The target is the protein component of ribonuclease P from an unclassified Candidatus Riflebacteria bacterium.

Target sequence: MSVGNPQDSGRATLRAHSEFQRVFKEGTRFFRDGLGFCVRKASGISFRFGLSVPRRFGNAVLRNRLRRRIKEVIRHSSVLPESAELVICVNRPCAQFTFASLQAVCEWAFARVTRMRVIEPVAA

Starting nanobody, numbered sequentially along the chain: QVQLVESGGGSVQAGGSLRLSCVASGDTERIFQMGWFRQAPGKEREGVAALMLFFPGTYYADSVKGRFTVSLDNAKNTVYLQMNSLKPEDTALYYCAAGLFEQGVGLGEKNYKYWGQGTQVTVSA

In silico complex, binder last:
Amino acid sequence: MSVGNPQDSGRATLRAHSEFQRVFKEGTRFFRDGLGFCVRKASGISFRFGLSVPRRFGNAVLRNRLRRRIKEVIRHSSVLPESAELVICVNRPCAQFTFASLQAVCEWAFARVTRMRVIEPVAA
Amino acid sequence: QVQLVESGGGSVQAGGSLRLSCVASGDTERIFQMGWFRQAPGKEREGVAALMLFFPGTYYADSVKGRFTVSLDNAKNTVYLQMNSLKPEDTALYYCAAGLFEQGVGLGEKNYKYWGQGTQVTVSA
């Protein structure tokens, strides 16, 4: 059930509902300026991302525009994290974001994720 | 600050149905999940049902699976608990709860920061 999963070009995305659930279950969470970030860092994985843009924050046109803007930030970012799966959750009306504000908060988040250590379970 | 107001409690005979509502207001920007808990006299409060607001996902206690359904009305910022096939052991004070994005997910009490005052559900034999 990959509701709202953006299947587009540029960067590898999370695809299956179970992949989103794994990030939510195992990931570290932080929030800034209307965006929630849930990140799972693990050795041996490439960067992938997923977007959650709930219907309560805008109609389909506004939600799709916001998705495109976030993907554009990711496509052109020189600071993308490595070894991470990242879900970006929108929690503010879509119309309240500007491109500049999205870029600023996403790049801040990418830098934070890059500084996170890969945590491997010792005893599970 | 988040305020949660429950409604819909009452008395019903076994086998009956009730629908609880919870309206969330205030600074809801960081609310990631909402849930229902219940506490019967002499027992600890337990999680009953919960749903995530940012991603499809629901949680149910084993004792209510198949009988209770949690749902969200995005337009009214309202979470519902539909309770069907009610049993006397469902009698309890039912609480609405809201968890922040940074907290965990699921039915654990520690995952929730804001709580309503509760609404009584009484199921007679």

All structures and binding outcomes described here were predicted by computer rather than measured.

## Round 1: L53R

The mutation L53R, in the binder's CDR2, underperformed the starting sequence in silico. The leucine had formed a backbone hydrogen bond with target R56, whereas the variant could not be placed reliably on the target. A likely explanation is repulsion between the new arginine and R56, both positively charged.

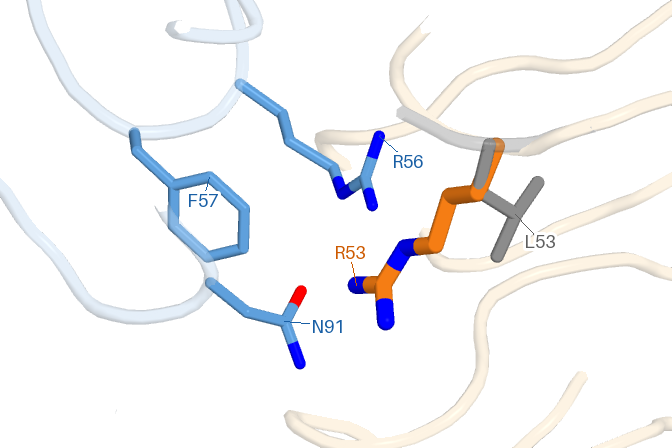
L53R overlaid on the parent's pose near target R56, F57 and N91, with the old side chain gray, the new one orange and target residues blue. These views use one predicted model apiece and draw its polar contacts as dashes; the text goes by what most predictions agree on, which may be fewer bonds.

## Round 2: L53D

L53D, the opposite charge at the same position, performed about level with the parent sequence in silico. The aspartate traded the backbone hydrogen bond for a salt bridge to target R56 and also rested against target P54. Other contacts shifted, including the loss of a hydrogen bond between binder P56 and target H17. Gains and losses may have cancelled, and L53 stayed.

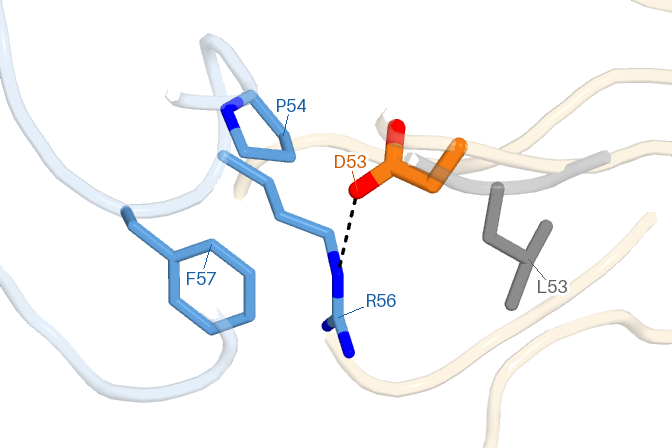
L53D beside target P54, R56 and F57.

## Round 3: F32S, L53F and E102N

Together, F32S, L53F and E102N underperformed by a wide margin in silico. In the parent, F32 in CDR1 had leaned on target F24, L53 had bonded to target R56, and E102 in CDR3 had only grazed target R29 and F31. The variant gave no dependable pose. Losing the aromatic contact with F24 is a plausible cost, but the mutations cannot be judged separately.

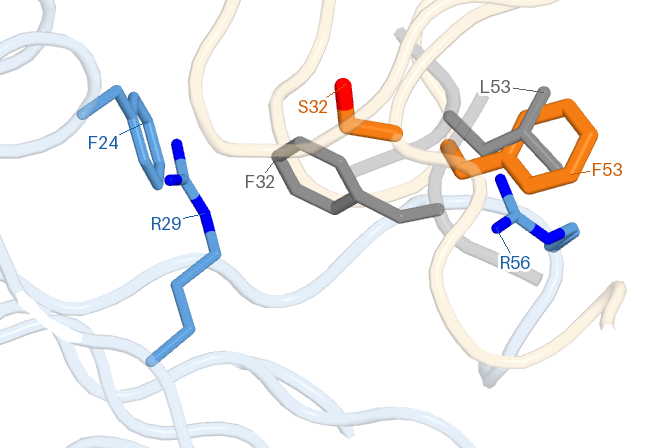
L53F and F32S with target F24, R29 and R56.

## Round 4: E29I, F54Y and F101I

The combination of E29I, F54Y and F101I fell far below the parent sequence in silico. It altered a well-connected residue in each CDR. E29 had formed a salt bridge with target R92, F54 had nestled among target P54, R56, C89 and N91, and F101 had covered target R29, F30, G36, F37 and C89. With no trustworthy pose to inspect, the loss of the charge and of the CDR3 ring remain only suspects.

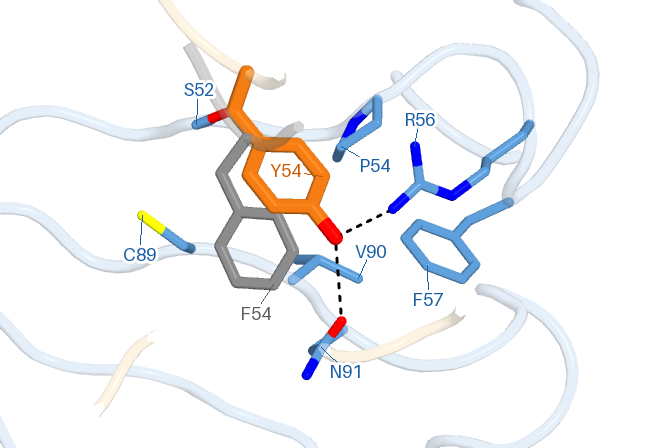
F54Y among target S52, P54, R56, C89 and N91.

## Round 5: M52Y

M52Y, in CDR2, outperformed the parent sequence in silico and replaced it. Both the methionine and the tyrosine lay against target F24, so no new partner accounts for the gain. A rigid aromatic ring may simply fit against that helix phenylalanine better than a flexible methionine does.

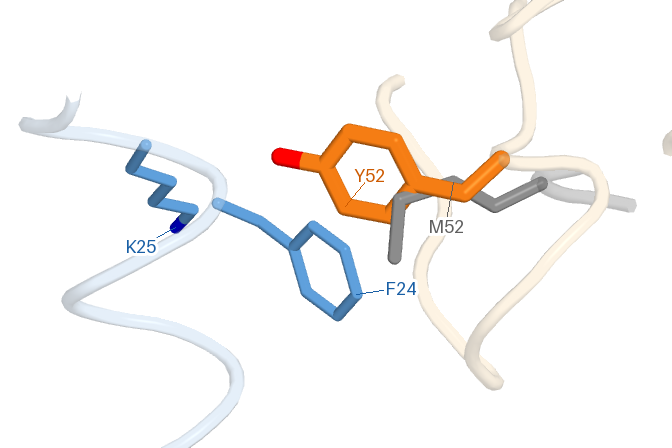
M52Y next to target F24 and K25.

## Round 6: F54N, F55Y and F101W

Changing three phenylalanines with F54N, F55Y and F101W gave a design that outperformed its parent in silico, and all three mutations were kept.

In CDR2, N54 gave up contact with target F24 but retained the backbone hydrogen bond to target S52 and added hydrogen bonds to target N91 and the backbone of V90. Y55 stayed against the target's H17, F20 and F24 while gaining hydrogen bonds to H17. In CDR3, W101 occupied much the same strand surface as the phenylalanine, now also touching target F37 and N91. The gain may reflect polar bonds added while most of the packing survived, though no single mutation can claim it.

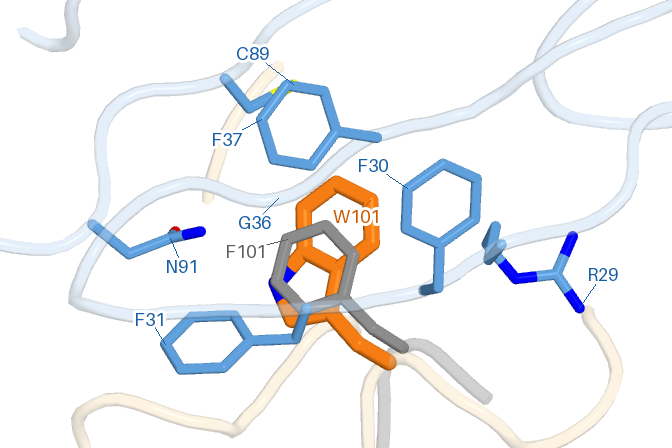
F101W against target R29, F31, G36, F37, C89 and N91.

## Round 7: G104Y

In silico, the CDR3 mutation G104Y underperformed. Like the glycine before it, the tyrosine merely brushed target R29, and elsewhere binder Y52 lost its contact with target F24. The large ring earned nothing at the interface and may have disturbed a loop shape that relied on glycine's flexibility.

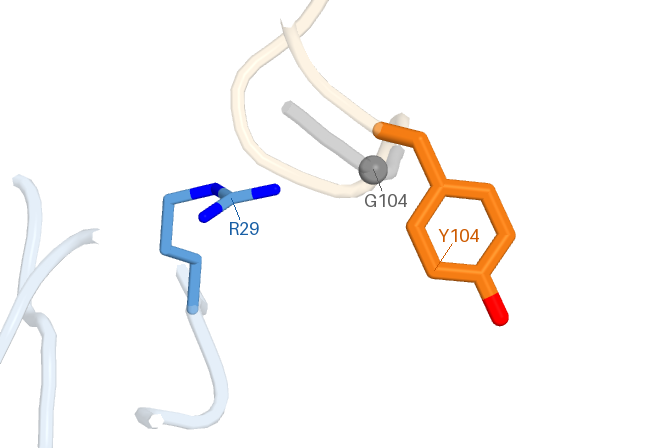
G104Y near target R29.

## Round 8: E29I, F32W and Y59I

The variant carrying E29I, F32W and Y59I underperformed the parent sequence in silico. I29 touched target G34 and R92 but could not form the glutamate's salt bridge. W32 stayed on target F24 and exchanged target R29 for C89, while I59 lost the tyrosine's faint contact with target K25. Binder W101 also shifted, dropping its hydrogen bond to target R29 and gaining others to the backbone of target F30 and F37. The missing salt bridge is one possible cause among several.

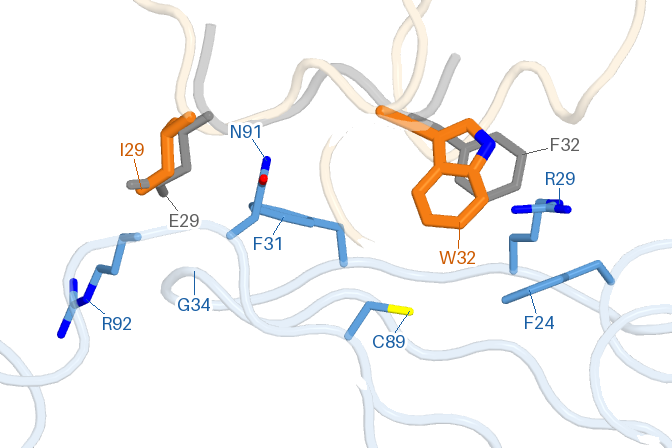
E29I and F32W with target F24, R29, F31, G34, C89, N91 and R92.

## Round 9: W101E

W101E on its own underperformed severely in silico. The tryptophan had spread across target R29, F31, G36, F37, C89 and N91, and with glutamate there, no convincing pose emerged. Despite the nearby arginine, this patch is largely nonpolar. It probably suits a broad ring much better than a charged group that is costly to remove from water.

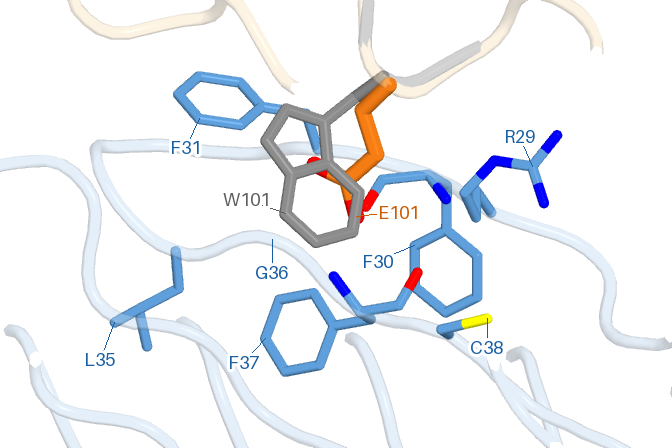
W101E overlaid on the parent's pose near target R29, F30, F31, G36 and F37.

## Round 10: G57S and V105R

Paired, G57S and V105R outperformed the parent sequence in silico and were carried forward. Position 57 in CDR2 had no lasting target contact before or after. In CDR3, V105 had only skimmed the target, whereas R105 lay along target K25 and hydrogen-bonded to the backbone of target F24, K25 and G27. Arginine suits the exposed carbonyls at the end of a helix, which may have offset its closeness to the positive target R29. Still, an indirect contribution from S57 cannot be excluded.

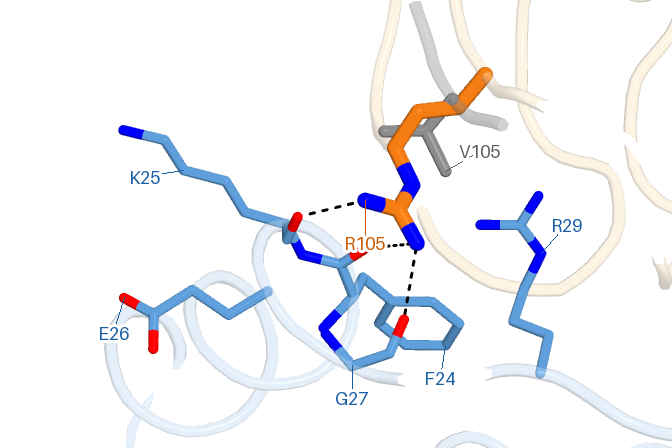
V105R beside target F24, K25, E26, G27 and R29.

## Round 11: F32Q and N54Y

F32Q with N54Y underperformed heavily in silico. Where F32 had pressed against target F24 and R29, the glutamine scarcely reached R29. Y54 kept the hydrogen bonds to target S52 and N91 but lost the one to the backbone of target V90, and binder R105 let go of target K25. Both the lost ring at 32 and the added bulk at 54 could have contributed.

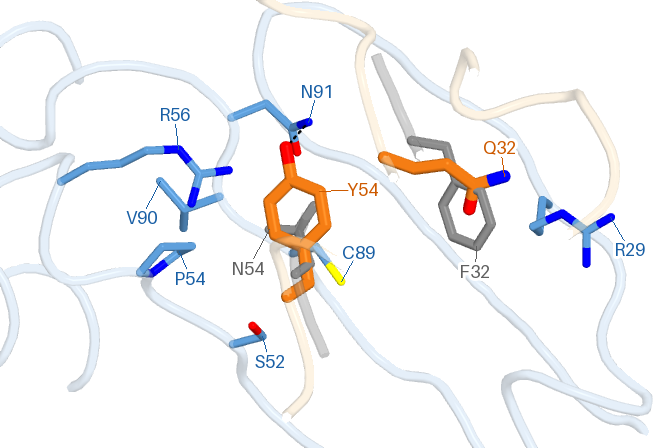
N54Y and F32Q with target R29, S52, P54, C89, V90 and N91.

## Round 12: R30W and F32Y

Two CDR1 mutations, R30W and F32Y, together underperformed by a large margin in silico. R30 had rested on target F31, and F32 on target F24 and R29. The variant's placement was too uncertain to interpret, so contacts do not explain the result. Keeping an aromatic ring at 32 was not enough in this combination.

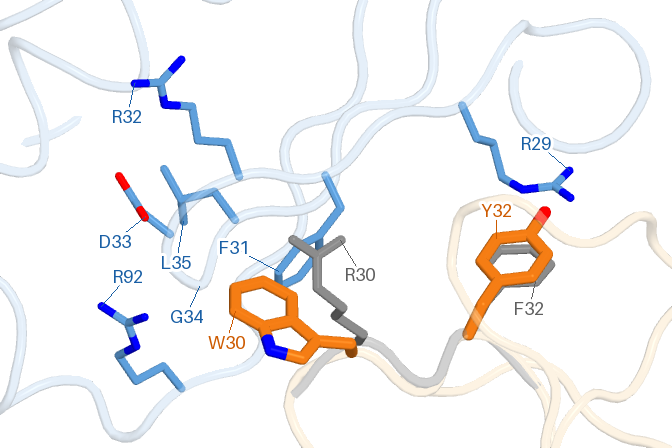
R30W and F32Y overlaid on the parent's pose near target R29, F31, G34 and R92.

## Round 13: N54Y

Tested alone, N54Y underperformed the parent sequence in silico. The tyrosine added contacts with target F24 and P54, but the hydrogen bond to target V90 disappeared, as did one between binder I31 and target N91. The site had accommodated phenylalanine earlier, yet a compact amide seems to satisfy its polar groups better than tyrosine. The milder drop than in round 11 suggests that F32Q carried its own cost there.

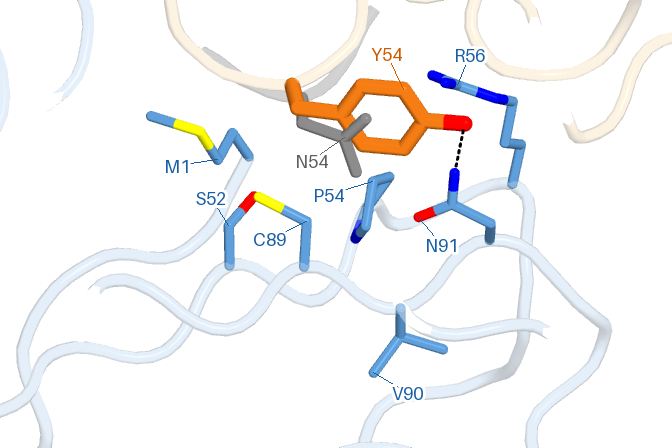
N54Y among target S52, P54, R56, C89, V90 and N91.

## Round 14: L53K

With L53K, the design underperformed sharply in silico. The backbone hydrogen bond to target R56 vanished, leaving the lysine's positive charge near that arginine, and binder N54 lost its bond to target V90. Given that arginine also fared poorly here while aspartate was tolerated, charge repulsion is the likeliest reading.

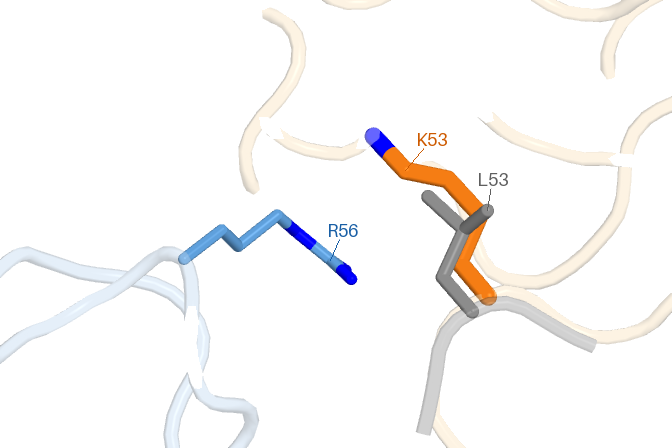
L53K next to target R56.

## Round 15: L53T, Q103G and R105G

L53T, Q103G and R105G together roughly matched the parent sequence in silico, and were not adopted. T53 and G103 preserved the hydrogen bonds to target R56 and R29 respectively, as backbone bonds need no particular side chain. G105 lost the arginine's bonds to the end of the target helix, but also its unfavorable proximity to target R29. That trade, or a new hydrogen bond between binder N54 and target S52, may explain why R105 was dispensable in this setting.

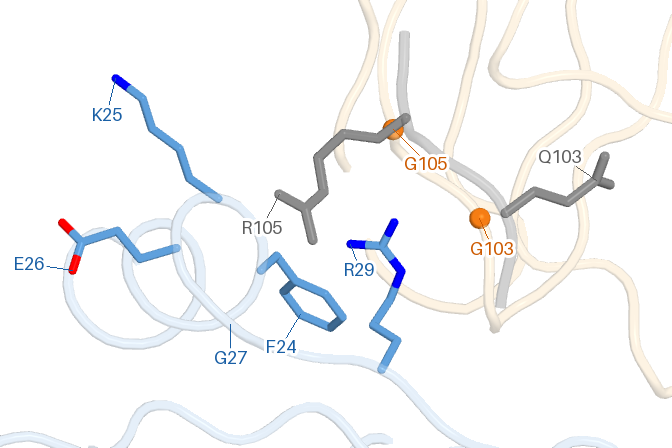
R105G and Q103G near target F24, K25, E26, G27 and R29.

## Round 16: F32Q and Y55N

The pairing of F32Q and Y55N underperformed in silico. Q32 hydrogen-bonded to target R29 but no longer touched target F24. N55 made no consistent target contact, whereas the tyrosine had engaged H17, F20, Q21 and F24 along the target helix. Binder N54 also lost its bonds to target S52 and V90. Small polar side chains apparently could not replace the rings covering this helix face.

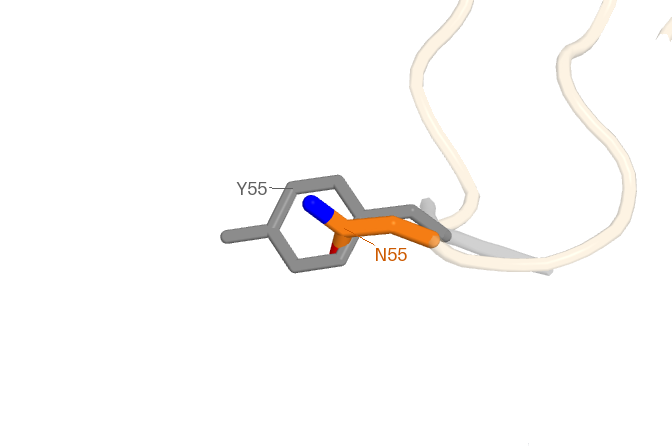
Y55N, with the parent binder overlaid on the new pose and no target residue close enough to be drawn.

## Round 17: G99I

G99I, at the start of CDR3, outperformed the parent sequence in silico and was retained. The glycine had made no steady contact, and the isoleucine only grazed target R29. Elsewhere, binder Y52 gained a hydrogen bond to target Q21 and binder E29 settled against target R92, while a few other contacts faded. Direct contact hardly explains the gain, but the branched side chain may have steadied the loop.

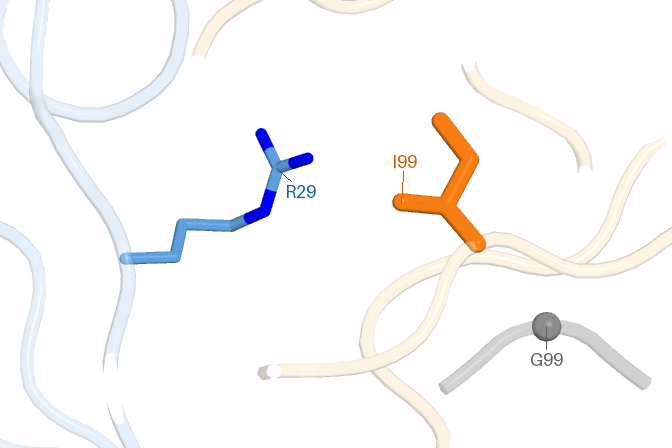
G99I near target R29.

## The resulting design

The best design came from round 17 and far outperformed the starting nanobody in silico, with a confidently predicted interface. It carried M52Y, F54N, F55Y, G57S, G99I, F101W and V105R.

Final sequence: QVQLVESGGGSVQAGGSLRLSCVASGDTERIFQMGWFRQAPGKEREGVAALYLNYPSTYYADSVKGRFTVSLDNAKNTVYLQMNSLKPEDTALYYCAAILWEQGRGLGEKNYKYWGQGTQVTVSA

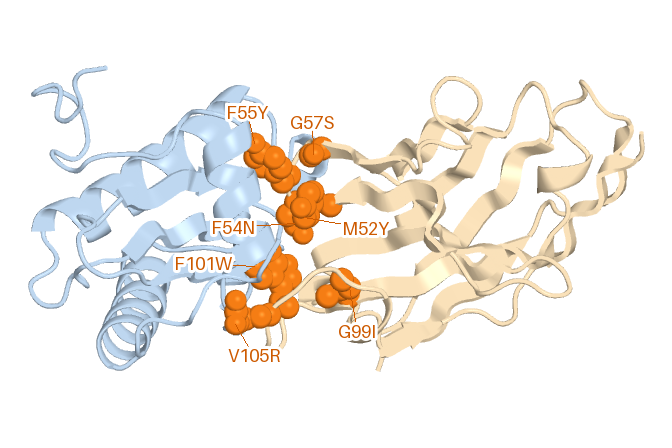
The whole final complex, with the target pale blue, the binder pale orange and side chains that differ from the start as orange spheres.

## What this target wants from a binder

The predictions favor aromatic side chains on two target surfaces. The helix face bearing H17, F20, Q21 and F24 was covered by binder F32, Y52 and Y55, with the tyrosines adding hydrogen bonds. The strand patch around target F31, G36, F37 and C89 suited a large ring at binder position 101, tryptophan in the best design.

Around these anchors, the models favor asparagine over tyrosine at binder position 54, near target S52 and N91, and isoleucine over glycine at 99. Binder E29 paired with target R92 and looks worth keeping, although it was never changed alone. Position 53 tolerated leucine, aspartate or, in combination, threonine. The case for binder R105 is weaker: it was replaceable in one combination, and in the final model it had shifted to bond with the backbone of target E26 and E120.

The predictions argue against a positive charge at binder position 53 beside target R56, an acid at 101 and a bulky ring at 104. Every variant that replaced binder F32 also underperformed, though always alongside other mutations.